User: What surface of its target does this nanobody cover? The target is a YraN family protein from Levyella.

Target: MSTTLQGRNAEQAVAALYQEHGYQILEHNFRSRHGEIDIIAARGQTLHFIEVKARTNKRYAYPQEAVCAWKRRRLSLTALYYLVRHPYLPYAVYLFDVAEVYLQQRRIRVLQNAFPMESSRWMS

Starting nanobody: QVQLQESGGGLVQAGGSLRLSCAASGRTFSIDMQGWFRKAPGKEREFVAAINWPFDWTYYADSVKGRFAFSRDNAKNTVYLQMNSLKPEDTAVYYCVAMHFRRRKSSGFLLKRYWGQGTQVTVSS

Here is the predicted structure of the unmutated complex.
């Protein structure tokens, strides 16, 4: 049961959650010609590229591997573009996260390091 | 360690052309992206161009699109920036950068950046 106006969309809710855990939000909706990264956040020596998914239920059981492979590629290319555009980033470790937002249940499930960078294998 | 050596800078008249070179030595087989940045007096450093090695996808700043062209010679471990129709606003020190990613077994990836020392480009009226 929603109490009042929910002033946040799924991306804002995820960003707030990361901020509460000490992350600095560096970007919202960073775009390249290959795709978009919903949130870029950092803490300490680690930078996260975050994909936000809004979910209402689990009725869909489509294999995530096939769809994730395409999305992983687009996210990786967009992340590379971000990295080349920002030459002085101090971070050592880079991760791809998936944040699933179940707005009706008021839950966010974060899967940090959900998949690897796919930069060197895209030629095939 | 990868070392980058820029060359090809100099003085040129407006409308002229220069080709910058960035030769990589040491360990170059794992470079994933390379790029060019420039720093003009009184301005913040800015992105100029980059190439994604596996796919030869190139990216250009809006201010240089159509005038600058990125290319490479894999046999010489060298990338080039062909700069045509040069303007006084292109006057800057140009820096080459290379990026290498190392996968980690347990999490993410590490990013290493290697910078050249820079080469001066001066465009006179």
């Amino acid at each position: 049961m929603s109490t009042t106006l929910q002033g946040r969309n799924a991306e804002q809710a995820v960003a707030a959650l990361y901020q509460e855990h000490g992350y600095q939000i560096l970007e919202h909706n960073f775009r390249s010609r290959h795709g978009e990264i919903d949130i870029i956040a950092a803490r300490g020596q680690t930078l996260h590229f975050i994909e936000v998914k809004a979910r209402t239920n689990k009725r869909y059981a489509y294999p995530q591997e096939a769809v994730c492979a395409w999305k992983r590629r687009r996210l990786s290319l967009t992340a590379l573009y971000y990295l080349v555009r920002h030459p002085y980033l101090p971070y050592a470790v880079y991760l791809f996260d998936v944040a699933e937002v179940y707005l009706q249940q008021r839950r966010i499930r974060v899967l940090q390091n959900a998949f690897p960078m796919e930069s060197s294998r895209w030629m095939s | 360690q990868v070392q980058l050596q820029e060359s090809g800078g100099g003085l040129v008249q407006a409308g002229g052309s220069l080709r910058l070179s960035c030769a990589a030595s040491g360990r170059t087989f794992s470079i994933d992206m390379q790029g060019w940045f420039r720093k003009a007096p009184g301005k913040e450093r800015e992105f100029v161009a980059a190439i994604n090695w596996p796919f030869d996808w190139t990216y250009y700043a809006d201010s240089v699109k159509g005038r600058f062209a990125f290319s490479r010679d894999n046999a010489k471990n060298t990338v080039y920036l062909q700069m045509n129709s040069l303007k006084p606003e292109d006057t800057a020190v140009y820096y080459c950068v290379a990026m290498h990613f190392r996968r980690r077994k347990s999490s993410g990836f590490l990013l290493k950046r290697y910078w050249g020392q820079g080469t001066q480009v001066t465009v006179s009226s």

Advisor: It covers a largely hydrophobic helix face, including target L80, L83 and V84, along with the strand around Y94 and nearby loops. Numbering is sequential along each chain, without an antibody scheme. All structures and outcomes here are computed, and no binding has been measured.

User: What does G108->A do in the binder's CDR3?

Advisor: It is predicted to leave binding about the same. Glycine only grazes the target, while alanine meets target L95 and makes a backbone hydrogen bond to N113. The start remains the working design.

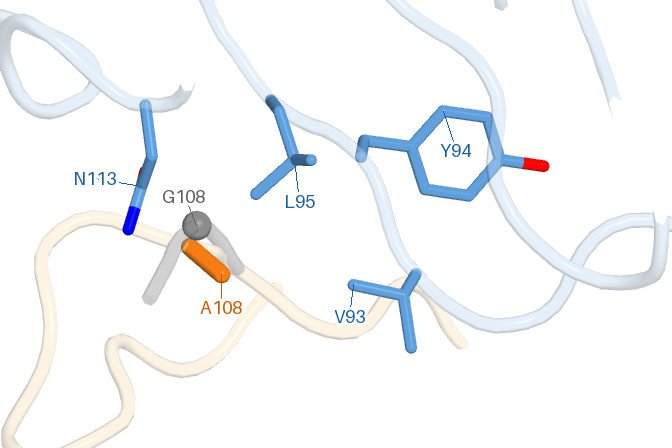
G108->A near target L95 and N113, with the old side chain gray, the new one orange and target residues blue. In every panel, a dashed line is a polar contact in that particular model; the description keeps to bonds found in a majority of the models.

User: And R113->T, also in CDR3?

Advisor: This is expected to help, and it becomes the working design. Arginine hydrogen-bonds to the backbone of target L83 and H86 and rests against P87, which threonine only brushes. However, binder M99 now reaches target P87, and binder W115 reaches target Y88. The shorter side chain may let its neighbors settle closer.

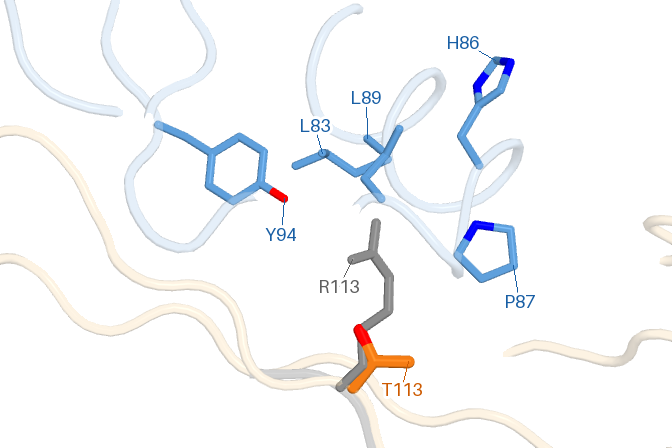
R113->T near target L83, H86 and P87.

User: How about F101->N/L110->W in CDR3?

Advisor: The pair is computed to be strongly unfavorable and is dropped. Binder F101 contacts target L80, M117 and S119, and binder L110 contacts target V93. After the mutations, no reliable binding arrangement emerges. Polarity at 101 or bulk at 110 could be responsible.

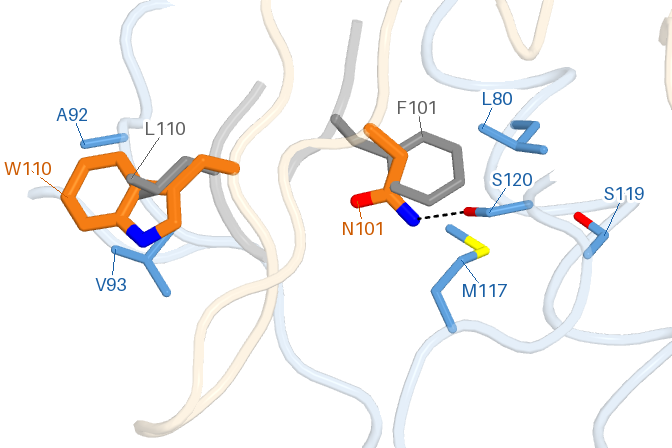
F101->N/L110->W near target L80, V93 and M117.

User: What about F109->V in the same loop?

Advisor: This is expected to be a much weaker binder, so phenylalanine stays. Its ring lies against target L83, Y94 and M117 while its backbone hydrogen-bonds to that of Y94. With valine, the complex cannot be placed confidently, perhaps because the side chain is too short to fill that space.

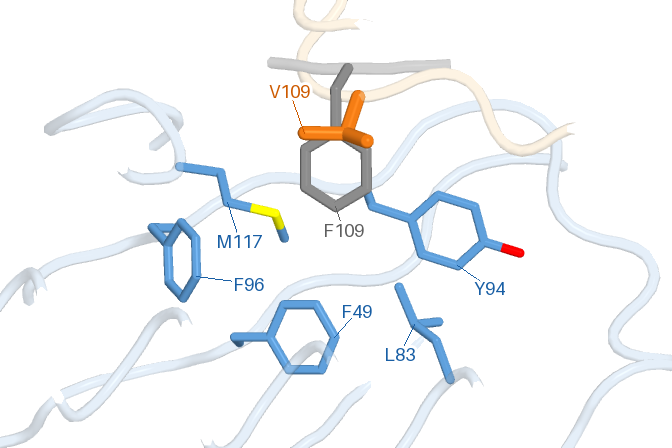
F109->V near target L83, Y94 and M117.

User: What happens with N52->L/S107->Y, in CDR2 and CDR3?

Advisor: Together they are predicted to improve binding, and both join the working design. Leucine settles against target L80, which asparagine hardly reaches. Tyrosine trades serine's hydrogen bond to target N113 for contact along N113 through P116. Either could help by burying more surface.

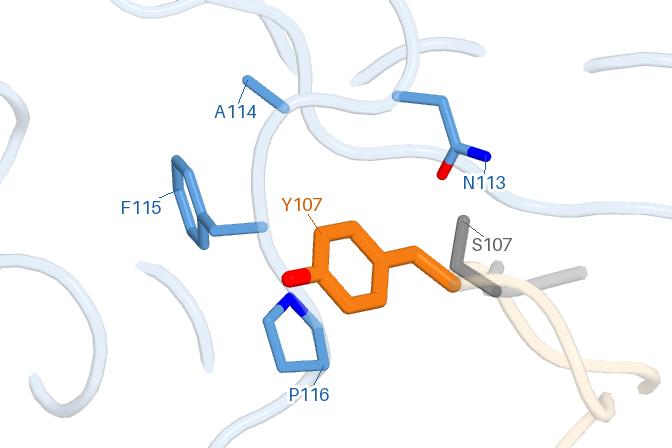
S107->Y beside target N113, A114, F115 and P116.

User: And P54->N/F101->V, in those same loops?

Advisor: This design is expected to be a stronger binder and becomes the working design. Position 54 only skims the target before and after. Phenylalanine contacts target L80 and W122, whereas valine just grazes L80. Meanwhile binder L52, R103 and F109 gain target L77, M117 and F49, respectively, so the benefit may be indirect.

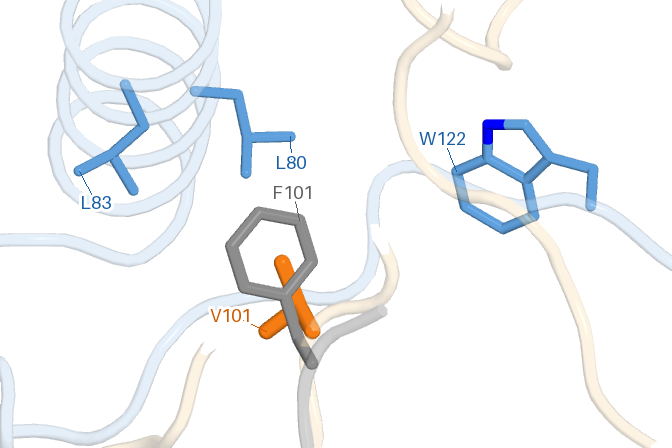
F101->V near target L80, L83 and W122.

User: What about W57->V in CDR2 with F109->Y?

Advisor: The combination is expected to hurt and is not kept. Valine loses tryptophan's contact with target R33 and its hydrogen bond to H34, though it reaches L77. Tyrosine gains a hydrogen bond to the target M117 backbone but loses F49, L83 and F96. Either set of losses could matter.

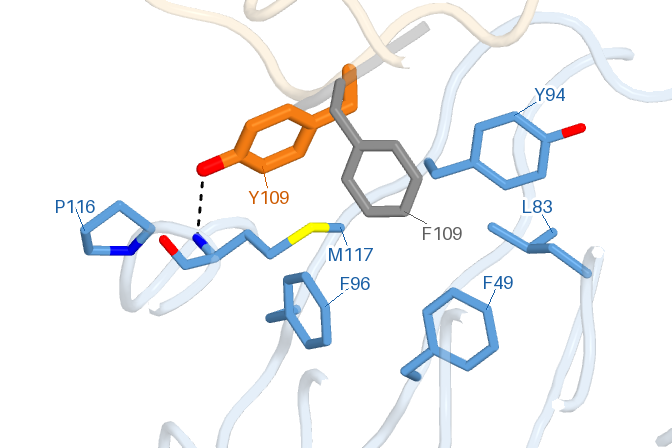
F109->Y near target F49, L83, F96 and M117.

User: Does R27->Q in CDR1 matter?

Advisor: It is computed to be about neutral, which fits neither residue having a lasting contact with the target. The working design is unchanged.

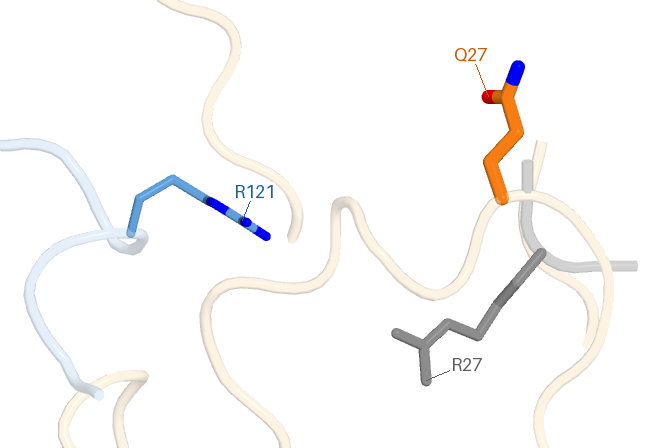
R27->Q, shown with target R121.

User: And S30->R/L111->K, in CDR1 and CDR3?

Advisor: Little change in binding is predicted, and neither is adopted. Position 30 merely shifts from brushing target R121 to brushing S120. Lysine keeps leucine's contacts with target L83 and Y94, probably through the hydrocarbon part of its side chain.

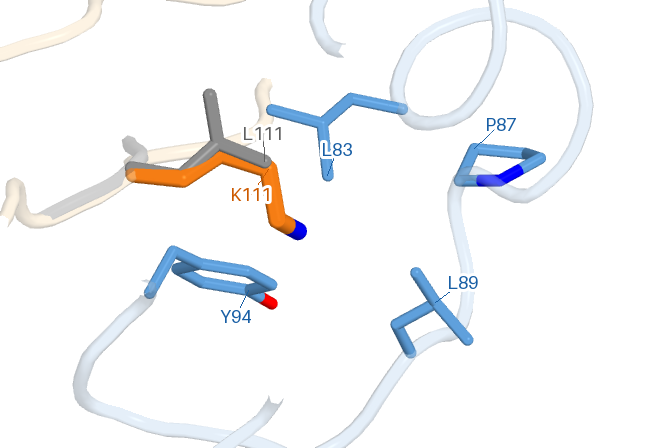
L111->K near target L83 and Y94.

User: What does W57->T/Y59->E do in CDR2?

Advisor: It is expected neither to help nor to hurt, so the aromatics stay. Their contacts around target S32, R33 and H34 give way to a more polar network. Threonine hydrogen-bonds to target R33, H34 and Y81, and glutamate forms a salt bridge with R85. The gains and losses seem to balance.

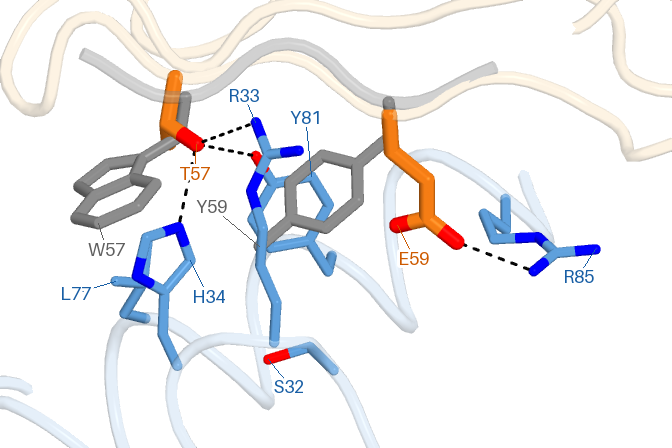
W57->T/Y59->E near target R33, H34, Y81 and R85.

User: How about W53->E in CDR2 with L111->I?

Advisor: Predicted binding stays about level, and the working design stands. Tryptophan leans on target R121, but glutamate finds no stable partner despite its complementary charge. Isoleucine preserves the contacts with target L83 and Y94.

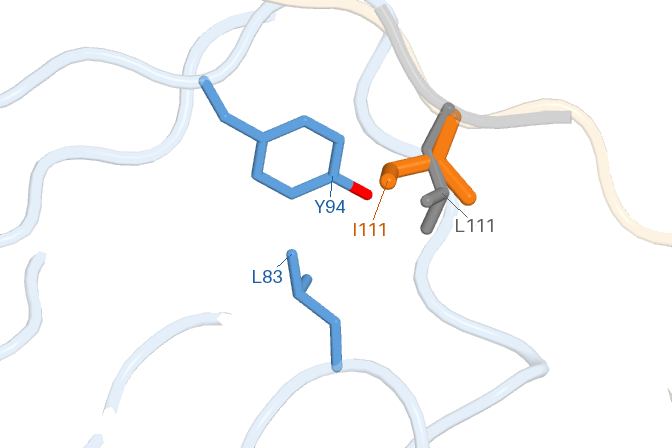
L111->I beside target L83 and Y94.

User: What about V101->F?

Advisor: Restoring phenylalanine is predicted to impair binding, so valine remains. The ring reaches target L80 and M117, but binder R103 loses M117, binder L52 loses target L77, and binder S106 loses its backbone hydrogen bond to target N113. The ring may crowd its neighbors, which suggests valine contributed to the earlier paired gain.

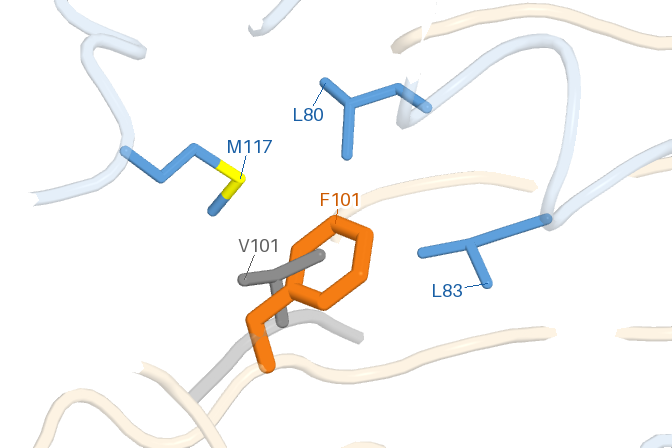
V101->F near target L80, L83 and M117.

User: And Y59->F/F109->E?

Advisor: This is expected to hurt greatly and is set aside. The binder shifts on the target. Phenylalanine at 59 lacks tyrosine's hydrogen bond to target H34 and lies against Y81, V84 and R85. Glutamate keeps the backbone pairing with target Y94 but loses F49, L83 and F96. A charge probably suits that hydrophobic pocket poorly, though the pair cannot establish this.

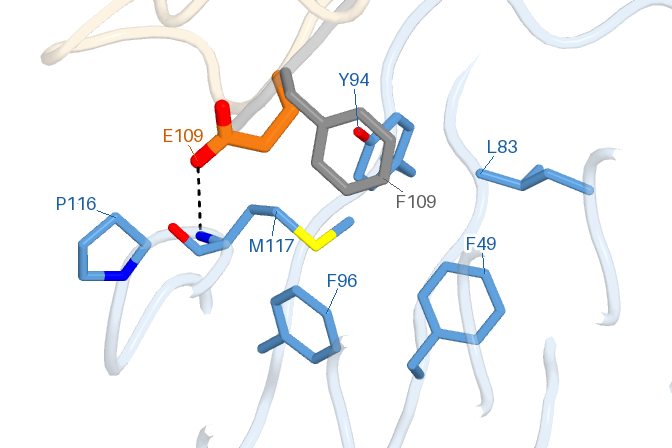
F109->E near target F49, L83, Y94 and F96.

User: What happens with M99->W/T113->F in CDR3?

Advisor: The pair is computed to be unfavorable and is not carried forward. Methionine spans target L83, V84 and P87, while tryptophan retains only V84. Phenylalanine makes fuller contact with P87 than threonine does, but two rings may be too bulky here.

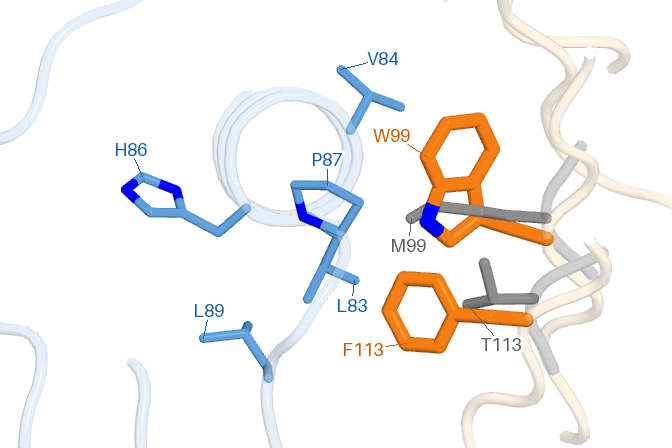
M99->W/T113->F near target L83, V84 and P87.

User: What does F109->Y do alone?

Advisor: It is predicted to impair binding severely, so phenylalanine is retained. Tyrosine again hydrogen-bonds to the target M117 backbone and loses F49, L83 and F96. Its hydroxyl may keep the ring from seating in the pocket. The contacts do not explain why the penalty is milder alongside W57->V.

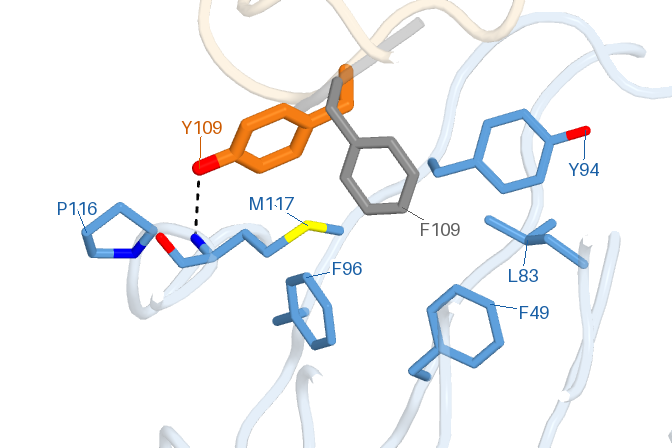
F109->Y near target F49, L83, F96 and M117.

User: And Y59->F/L111->M?

Advisor: This is expected to bind about as well as the working design, which stays. Phenylalanine gives up target S32, R33 and the H34 hydrogen bond, keeping Y81 and adding V84. Methionine still meets target L83 and Y94. That tolerance points toward F109->E as the main problem in the earlier pair.

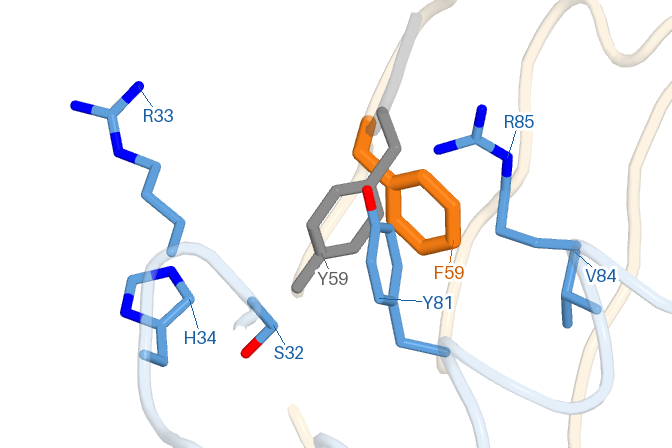
Y59->F near target H34, Y81 and V84.

User: What about S30->N in CDR1?

Advisor: It is computed to make little difference and is not adopted. Serine only grazes target R121, and asparagine makes no consistent contact.

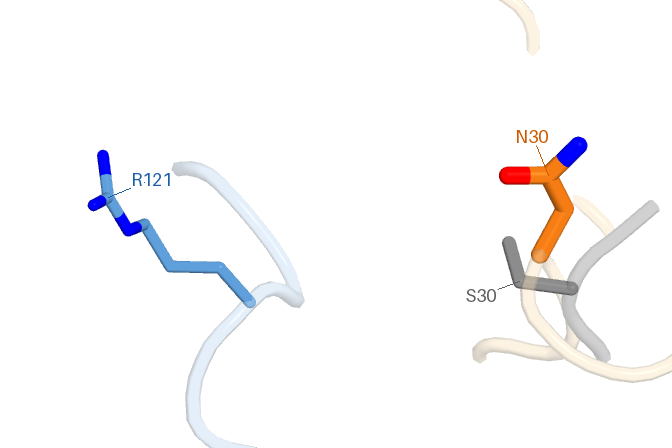
S30->N, shown with target R121.

User: Which design is best overall?

Advisor: The one carrying N52->L/P54->N/F101->V/S107->Y/R113->T. It is expected to be a much stronger binder than the start, with a confidently predicted interface.

Final nanobody: QVQLQESGGGLVQAGGSLRLSCAASGRTFSIDMQGWFRKAPGKEREFVAAILWNFDWTYYADSVKGRFAFSRDNAKNTVYLQMNSLKPEDTAVYYCVAMHVRRRKSYGFLLKTYWGQGTQVTVSS

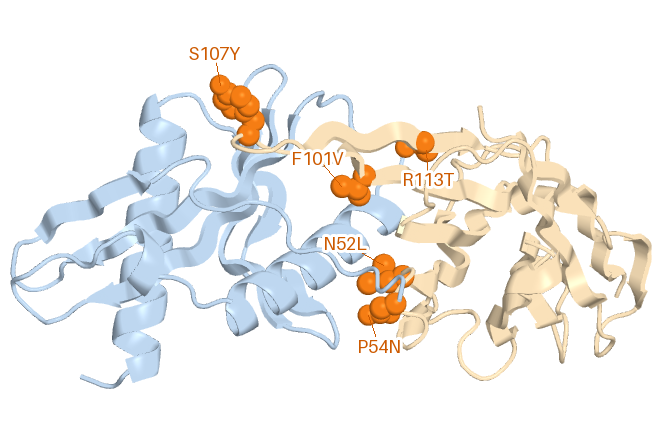
The final complex, with the target pale blue, the binder pale orange and side chains that differ from the start as orange spheres.

User: So what does this target want from a binder?

Advisor: Above all, the predictions favor phenylalanine at binder 109, nestled among target F49, L83, Y94, F96 and M117, with its backbone paired to Y94. Every replacement tried there, whether smaller, hydroxylated or charged, appears in a design predicted to be weaker.

Hydrophobic binder residues M33, A50, L52 and M99 cover the target helix, while framework F37, R45 and W115 meet target P87 and Y88. Binder 111 accepts leucine, isoleucine, methionine or lysine against target L83 and Y94. Binder 57 and 59 can be aromatic or the polar threonine and glutamate pair, and 27 and 30 offer little.

The predictions also favor compact side chains, with valine at binder 101 and threonine at 113. They argue against a ring at 101, paired rings at 99 and 113, and asparagine at 101 combined with tryptophan at 110.